A nanobody against a bacterial DUF2442 protein

An aspartate on a β-strand of a bacterial DUF2442 domain-containing protein offers a binder two kinds of partner: a charged side chain, and a backbone that can pair through hydrogen bonds. Around it, the site on this target includes helices bearing phenylalanine, leucine and proline, and loops bearing lysine.

The target sequence: MNPRVITVEATNNHFLKLSFDNDEIKLFDASPFLDKGIFKELQDYNYFKQVSVAFGSVEWPNEQDFSYDTLYLLSKTLA

The starting nanobody: EVQLVESGGGLVKPGGSLRLSCAASGFTSSILAMAWFRQAPGKEREFVSAILWNGIIFYADSVKGRFTISRDNAKNSLYLQMNSLRAEDTAVYYCAAITSDGYRGEFRYWGQGTLVTVSS

Computed backbone of the complex, before any changes:
Amino acid sequence: MNPRVITVEATNNHFLKLSFDNDEIKLFDASPFLDKGIFKELQDYNYFKQVSVAFGSVEWPNEQDFSYDTLYLLSKTLA
Amino acid sequence: EVQLVESGGGLVKPGGSLRLSCAASGFTSSILAMAWFRQAPGKEREFVSAILWNGIIFYADSVKGRFTISRDNAKNSLYLQMNSLRAEDTAVYYCAAITSDGYRGEFRYWGQGTLVTVSS
């Protein structure tokens, strides 16, 4: 079972800085997902910044979210 | 109908190499990411590597420097070049995909797997 998100912060260029319950801090690049489907609304950075932690993952006001597996697996460790 | 079909598995000695292929067909929506996972007998499925449609690549720590993921967009195919193979790499290897018509960015489609055995 992959670690769950504890905190999220939107950063420049549609990145999310995530902390996980296993003490890892990772950077998730959301930009590959923004041109498709329900994620198109996230292209607006003022909306993108409204992200919050929900249920071990993240969520936006209009109920966009990501799988917590995707957030962990497709993120890079901050170095 | 959507299909992911893996091939290239087999028996190889430690230190050897194999190249896995995954052919994708029948997708009506865009593929945002493709990935390799593996499952050894009696263990949970684990992540190996992924490549996003914009070319960003991820590797599990256990395979970094030994495995190389690549994609041929013209053939709609995913590859995994596996070098310096170890006994611990023995597993069924699965191809998986994230698509634009899915929700939450999850790996929605999975192949049937191809067996890799690394043994003396």

All structures here are computed, and every outcome is a prediction drawn from a modelled interface, not a measurement. Residues are numbered sequentially along each chain, without an antibody numbering scheme. Each variant is made from the best design so far and compared with it.

In the starting design, CDR3 lies along the target's strand, where the binder's Arg104 forms a salt bridge with that aspartate, Asp65. CDR1 touches the target's Phe33, and CDR2 reaches from its Pro32 to its Leu74, Ser75 and Lys76. The nanobody's framework residues Phe37 and Phe47 rest on the target's Leu73.

The mutation N54D in CDR2 reduces predicted binding. The binder's Asn54 lies against the target's Pro32, whereas aspartate hardly reaches it, and the binder's Ile57 loses a backbone hydrogen bond to the target's Lys76. A charged group is probably harder to accommodate beside the nonpolar proline ring than a neutral amide. Asn54 stays.

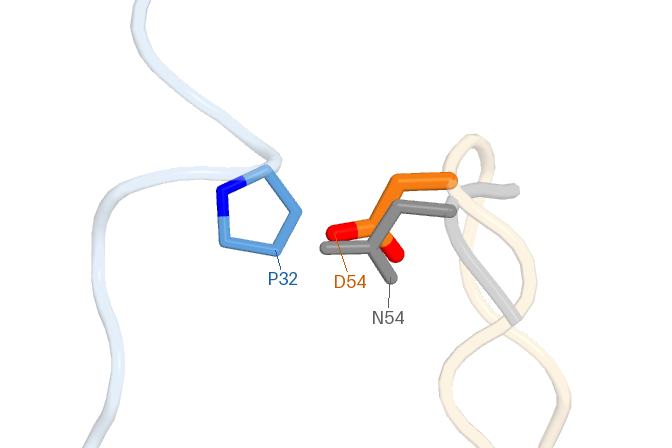
N54D beside the target's Pro32, with the old side chain in gray, the new one in orange and the target in blue. Here and below, any dashes link polar atoms that lie close in one sampled model; a bond that most other predictions lack is treated as absent in the text.

With S100D in CDR3, predicted binding is unchanged. Both serine and aspartate touch the target's Lys36, but the added negative charge forms no salt bridge with it. Elsewhere, CDR2 gives up some contact with the target's Leu74 and Lys76. Placing opposite charges together is not enough here, and serine is retained.

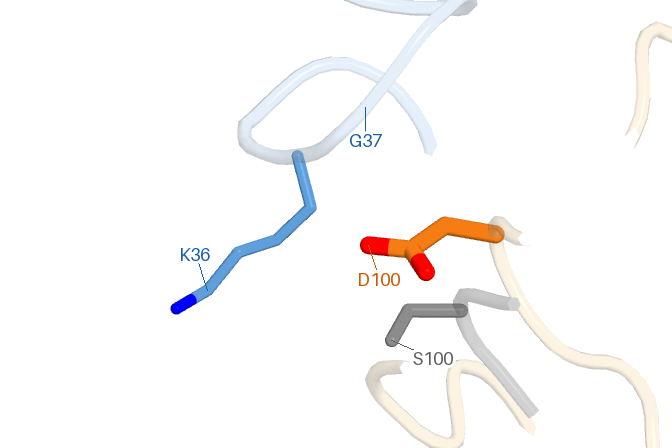
S100D with the target's Lys36 and Gly37.

L32K, in CDR1, ranks lower. Lysine keeps the leucine's contact with the target's Phe33 and adds a salt bridge to its Asp35, while the binder's Arg104 no longer rests on the target's Ser67. The new ion pair may not repay the cost of drawing a charge out of water beside a hydrophobic patch, and Leu32 remains.

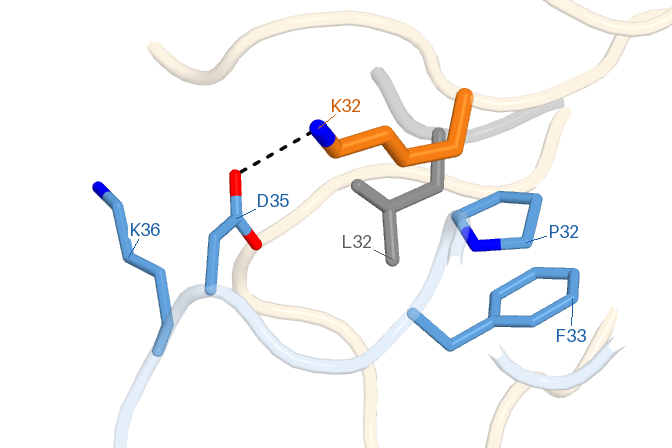
L32K among the target's Pro32, Phe33, Asp35 and Lys36.

Combining W53F in CDR2 with G105E in CDR3 leaves predicted affinity about level. Phenylalanine still touches the target's Pro32 but lacks the ring NH through which tryptophan bonds to that residue's backbone. Glu105 reaches the target's Phe33, Phe39 and Phe66, and its backbone pairs with those of Asp65 and Ser67. The binder's Tyr103 also gains a backbone bond to Asp65. These gains may be offset by the lost bond or by a carboxylate among aromatic rings. Neither mutation is kept.

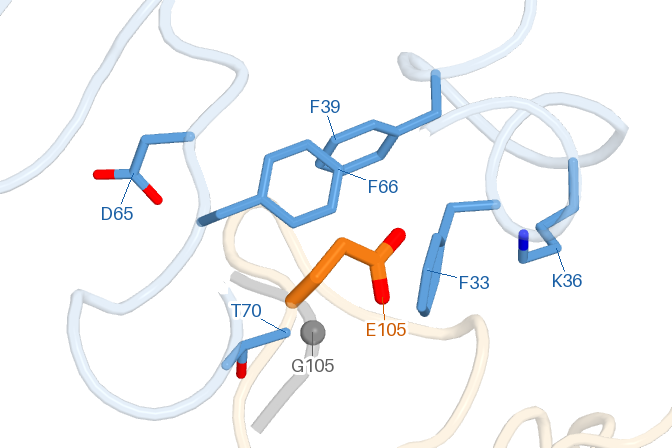
G105E with the target's Phe33, Phe39, Asp65, Phe66 and Thr70.

When W53Q is made alone, predicted affinity rises. Glutamine gives up the tryptophan's packing against the target's Pro32 but preserves the hydrogen bond to its backbone. This suggests that the position has more use for a hydrogen-bond donor than for a large ring. The variant becomes the best design so far.

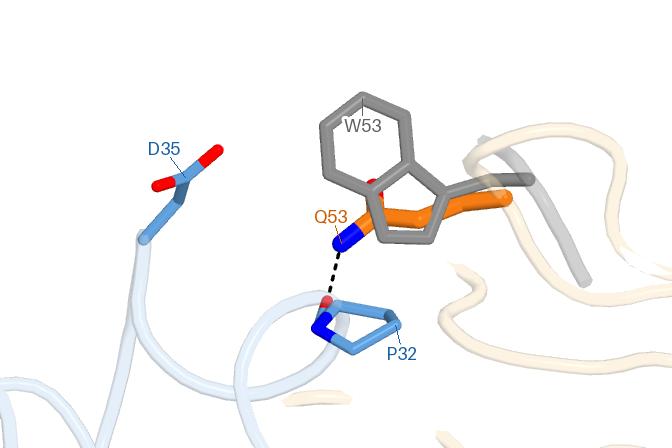
W53Q near the target's Pro32 and Asp35.

F58L, in CDR2, lowers predicted affinity and is set aside. The binder's Phe58 spans the target's Leu74, Ser75 and Lys76, where a helix gives way to a loop. Leucine touches the outer residues but misses Ser75, so the broad face of the ring seems to cover this stretch better than a branched side chain does.

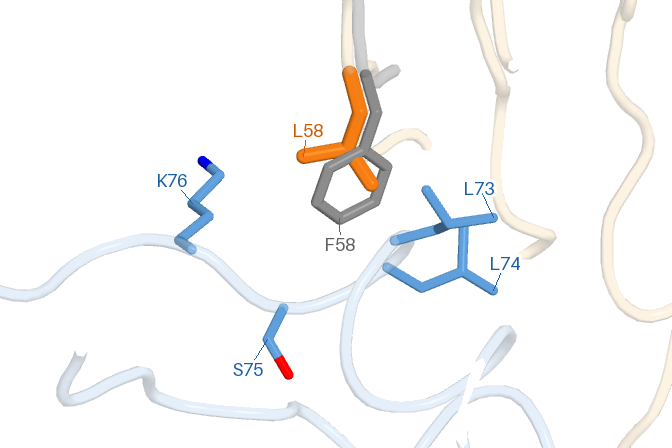
F58L against the target's Leu73, Leu74, Ser75 and Lys76.

With R104S and G105A together in CDR3, the modelled interface improves greatly. Ser104 replaces the arginine's packing and salt bridge with a hydrogen bond to the target's Asp65. In the best design so far, Gly105 already bonds through its backbone to the target's Asp65, Ser67 and Thr70; alanine keeps these bonds and sets a methyl group against Phe39 and Phe66. The binder's Ser30, Leu32 and Ile98 also gain contacts, with the target's Lys36, Phe39 and Thr70 respectively.

A plausible reading is that the methyl fills a small hydrophobic space while the shorter residue beside it lets the loops settle closer. Neither mutation is tested alone, so the credit belongs to the pair, and both are carried forward.

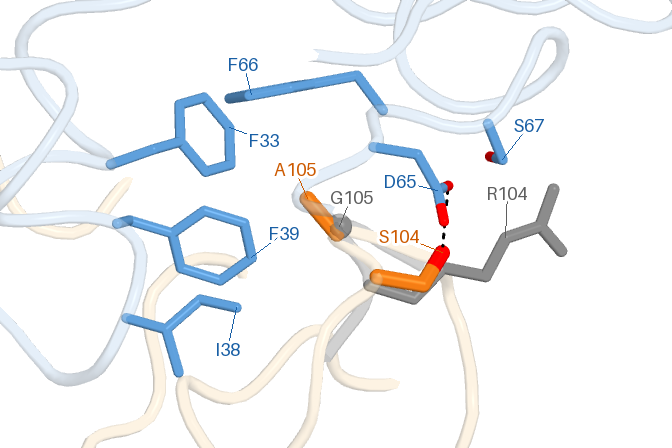
R104S and G105A with the target's Phe33, Ile38, Phe39, Asp65, Phe66 and Ser67.

The variant carrying L52Y in CDR2 and G102I in CDR3 ranks far lower. Tyrosine touches the same target residues as leucine, namely Pro32, Phe33 and Leu74, and binder position 102 still only grazes the target's Ile38 and Phe39. Although the binder's Ala105 now reaches Phe33, its Gln53 loses hold of Pro32, hydrogen bond included. The larger ring may displace its neighbour, or isoleucine may strain a loop that needs glycine's flexibility. Both are dropped.

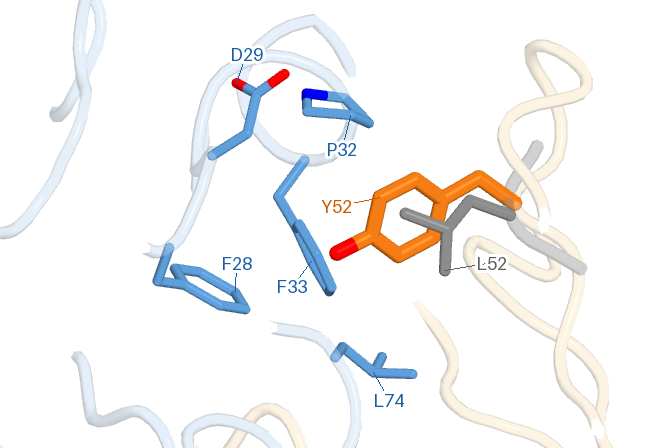
L52Y with the target's Phe28, Asp29, Pro32, Phe33 and Leu74.

I57L, in CDR2, makes no clear difference to predicted binding. By this stage the binder's Ile57 has no persistent contact with the target, and leucine only brushes the target's Lys76. An exchange of similar side chains at the rim has little to act on, and it is not adopted.

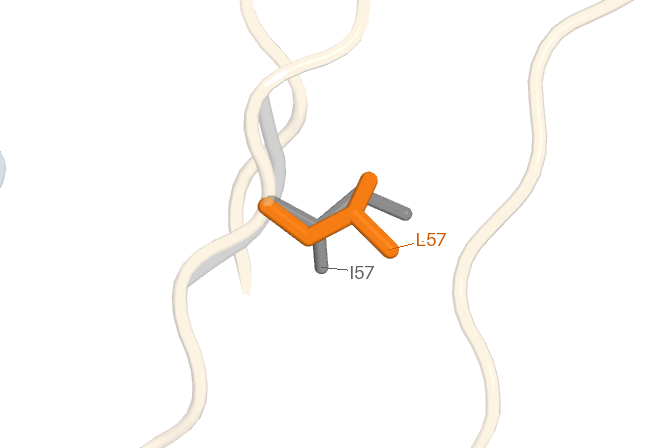
I57L, with no target residue close enough to be drawn.

Predicted affinity holds steady with L52I in CDR2 and T99V in CDR3. Isoleucine preserves the leucine's contacts with the target's Pro32, Phe33 and Leu74. Valine loses the threonine's faint touch on the target's Phe39, and the binder's Leu32 also leaves that ring. Both mutations roughly conserve size, which may be why the pair is tolerated, but neither is kept.

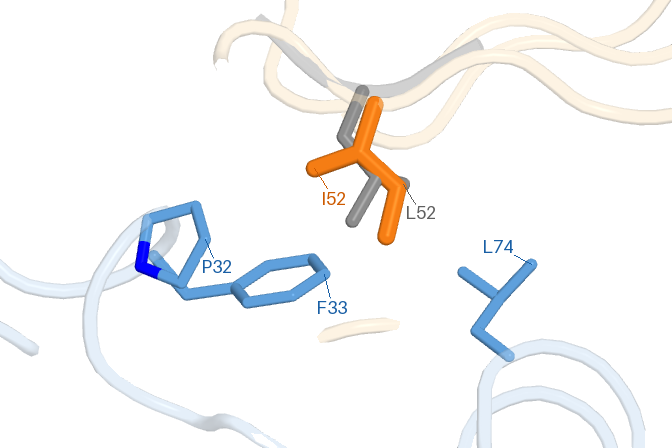
L52I against the target's Pro32, Phe33 and Leu74.

The CDR1 mutation T28I improves predicted binding. Neither threonine nor isoleucine makes lasting contact with the target, so direct contacts do not explain the gain. Nearby, however, the backbones of the binder's Ser29 and Ile31 form hydrogen bonds to the target's Lys36, replacing a packing contact from the binder's Ser30. In CDR3, Ser100 reaches the target's Phe39. Isoleucine may act by changing how CDR1 sits, and it joins the best design so far.

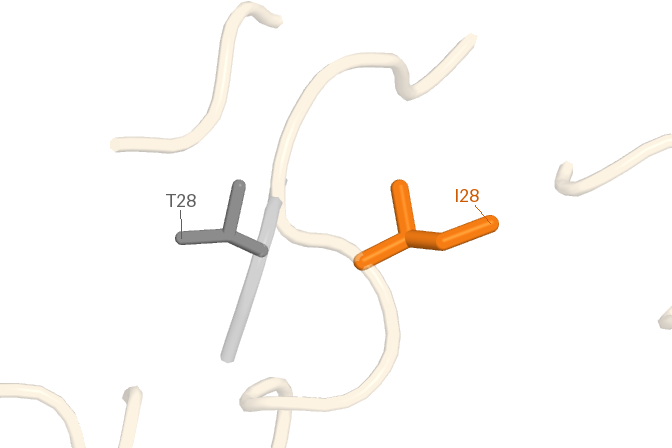
T28I, with the earlier binder laid onto the variant's pose and no target residue near enough to draw.

S30I in CDR1, paired with L52I in CDR2, leaves predicted binding unchanged. Binder position 30 only skims the target's Lys36 with either side chain, and Ile52 again takes over the leucine's contacts. The extra hydrophobic surface in CDR1 apparently finds nothing to cover, so the variant is not carried forward.

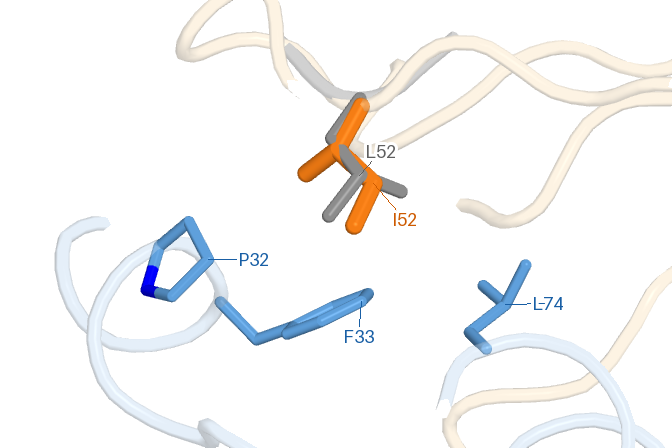
L52I with the target's Pro32, Phe33 and Leu74 around it.

S30E ranks about level with the best design so far. Glutamate stays at the margin of the target's Lys36 and forms no salt bridge, while the binder's Ile31 loses its backbone bond to that lysine. As at position 100, an acid near Lys36 brings no predicted benefit. Ser30 is retained.

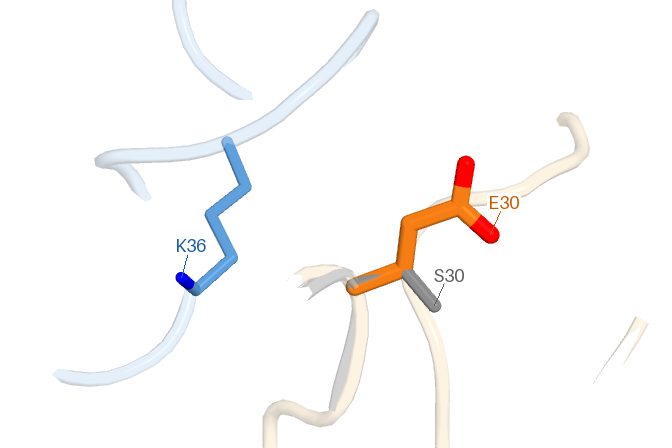
S30E near the target's Lys36.

With S29A in CDR1 and S104P in CDR3, predicted affinity falls sharply. Ala29 keeps the backbone bond to the target's Lys36. Pro104 lies against the target's Asp65, Phe66 and Ser67 but cannot make the serine's hydrogen bond, and the neighbouring Tyr103 loses its backbone pairing with Asp65. The binder's Ser100 also leaves the target's Phe39, though its Phe107 gains contact with Leu74 of the target. Proline's constrained backbone is the likelier cause, but the pair does not isolate it. Both are discarded.

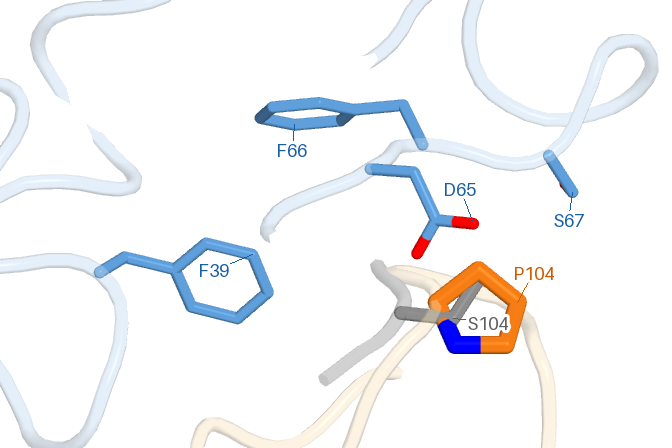
S104P with the target's Phe39, Asp65, Phe66 and Ser67.

After S29D in CDR1, predicted binding is much the same. Aspartate bonds to the target's Lys36 through its backbone, just as serine and alanine do. A main-chain interaction can be indifferent to the side chain, and the added charge finds no new partner. Ser29 stays.

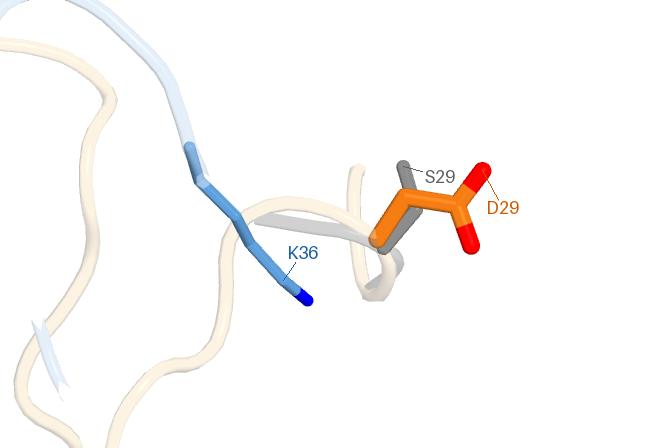
S29D beside the target's Lys36.

S100W, in CDR3, makes the modelled interface deteriorate markedly. Tryptophan keeps the serine's contacts with the target's Lys36 and Phe39 and extends to Gly37. In CDR1, however, Ile31 loses its bond to Lys36 and Leu32 loses contact with Phe39. Since the smaller aspartate is tolerated here in the starting design, bulk is the probable problem, with the indole crowding CDR1 away from the same residues. The mutation is rejected.

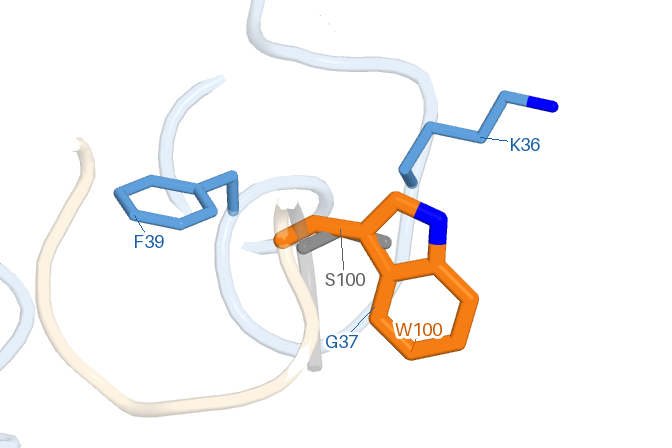
S100W with the target's Lys36, Gly37 and Phe39.

Predicted affinity is lower with T99I in CDR3. Threonine only grazes the target's Phe39, and isoleucine makes no stable contact, but both neighbours in the binder are affected: Ile98 leaves the target's Phe33, and Ser100 leaves its Phe39. Valine is tolerated here alongside L52I, so the extra size may disturb the loop more than the missing hydroxyl does. Thr99 remains.

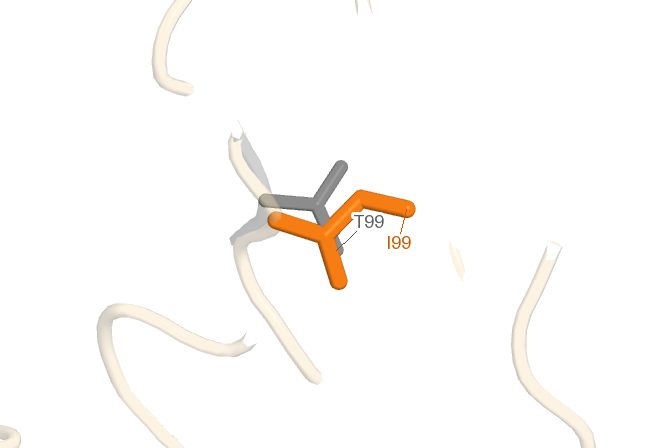
T99I, with no target residue within drawing distance.

Together, the CDR3 mutations I98Y and Y103H greatly reduce predicted binding. Tyr98 keeps the isoleucine's contacts with the target's Phe33 and Thr70 and adds a hydrogen bond to Thr70. His103, like tyrosine, lies on the target's Ile38 and Glu63 and pairs with the backbone of Asp65. The losses are in the other loops, where the binder's Ile31 and Gln53 lose hydrogen bonds to the target's Lys36 and Asp35 respectively, and Leu32 parts from the target's Phe39. A bulkier residue 98 may push these loops aside, although histidine could share the blame. Neither is kept.

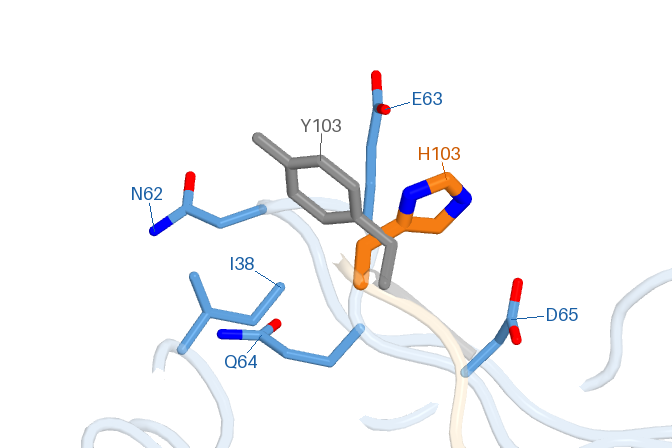
Y103H with the target's Ile38, Asn62, Glu63, Gln64 and Asp65.

F58L, now made in the best design so far, again ranks lower and is dropped. Leucine holds the target's Leu74 but loses Ser75, and the binder's Leu52 slips off the target's Phe33. The same outcome in two backgrounds strengthens the inference that the ring's reach matters.

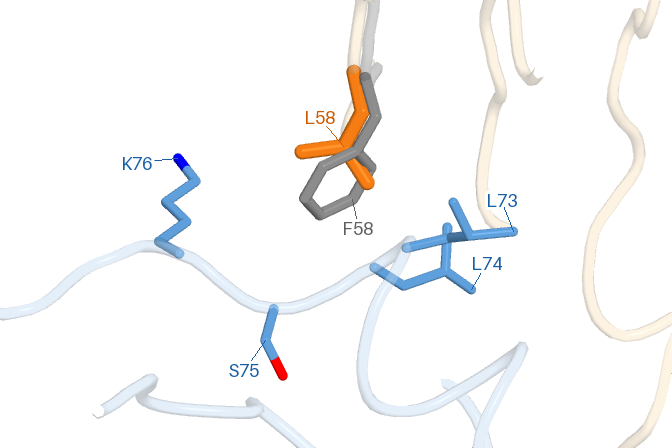
F58L alongside the target's Leu73, Leu74, Ser75 and Lys76.

The best design overall carries T28I, W53Q, R104S and G105A. Its predicted affinity is far higher than that of the starting design, and its interface is modelled with confidence, though whether it binds in an experiment is unknown.

Its sequence: EVQLVESGGGLVKPGGSLRLSCAASGFISSILAMAWFRQAPGKEREFVSAILQNGIIFYADSVKGRFTISRDNAKNSLYLQMNSLRAEDTAVYYCAAITSDGYSAEFRYWGQGTLVTVSS

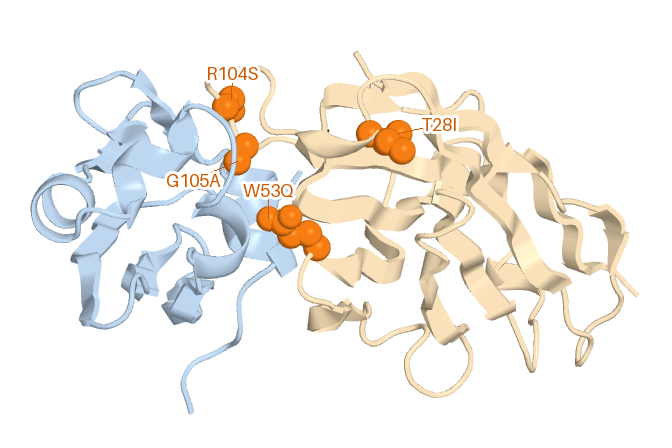
The whole final complex, with the target in pale blue, the binder in pale orange and the side chains that differ from the start as orange spheres.

Against this target, the predictions favor a CDR3 whose residues 103 and 105 pair backbone to backbone with the target's Asp65 and Ser67. They favor a small hydrogen-bonding residue at binder position 104 together with alanine at 105, facing the target's Phe39 and Phe66. Aliphatic side chains at binder positions 32, 52 and 98 gather around the target's Phe33, while phenylalanines at binder positions 37, 47 and 58 cover the stretch from its Leu73 to Ser75. The target's Asp35 and Lys36 are met by neutral partners: the binder's Gln53, which also bonds to the backbone of the target's Pro32, and, for the lysine, the CDR1 backbone, apparently helped by isoleucine at 28.

The predictions disfavor lysine at binder position 32, aspartate at 54, leucine at 58 and substantial extra bulk at 99 or 100. Proline at 104 and tyrosine at 52 or 98 are also suspect, though each is seen only in a paired mutation, and acids placed near the target's Lys36 gain nothing. Above all, the predictions favor modest side chains that let all three loops sit against the target together, since a contact gained by one residue often comes with losses elsewhere.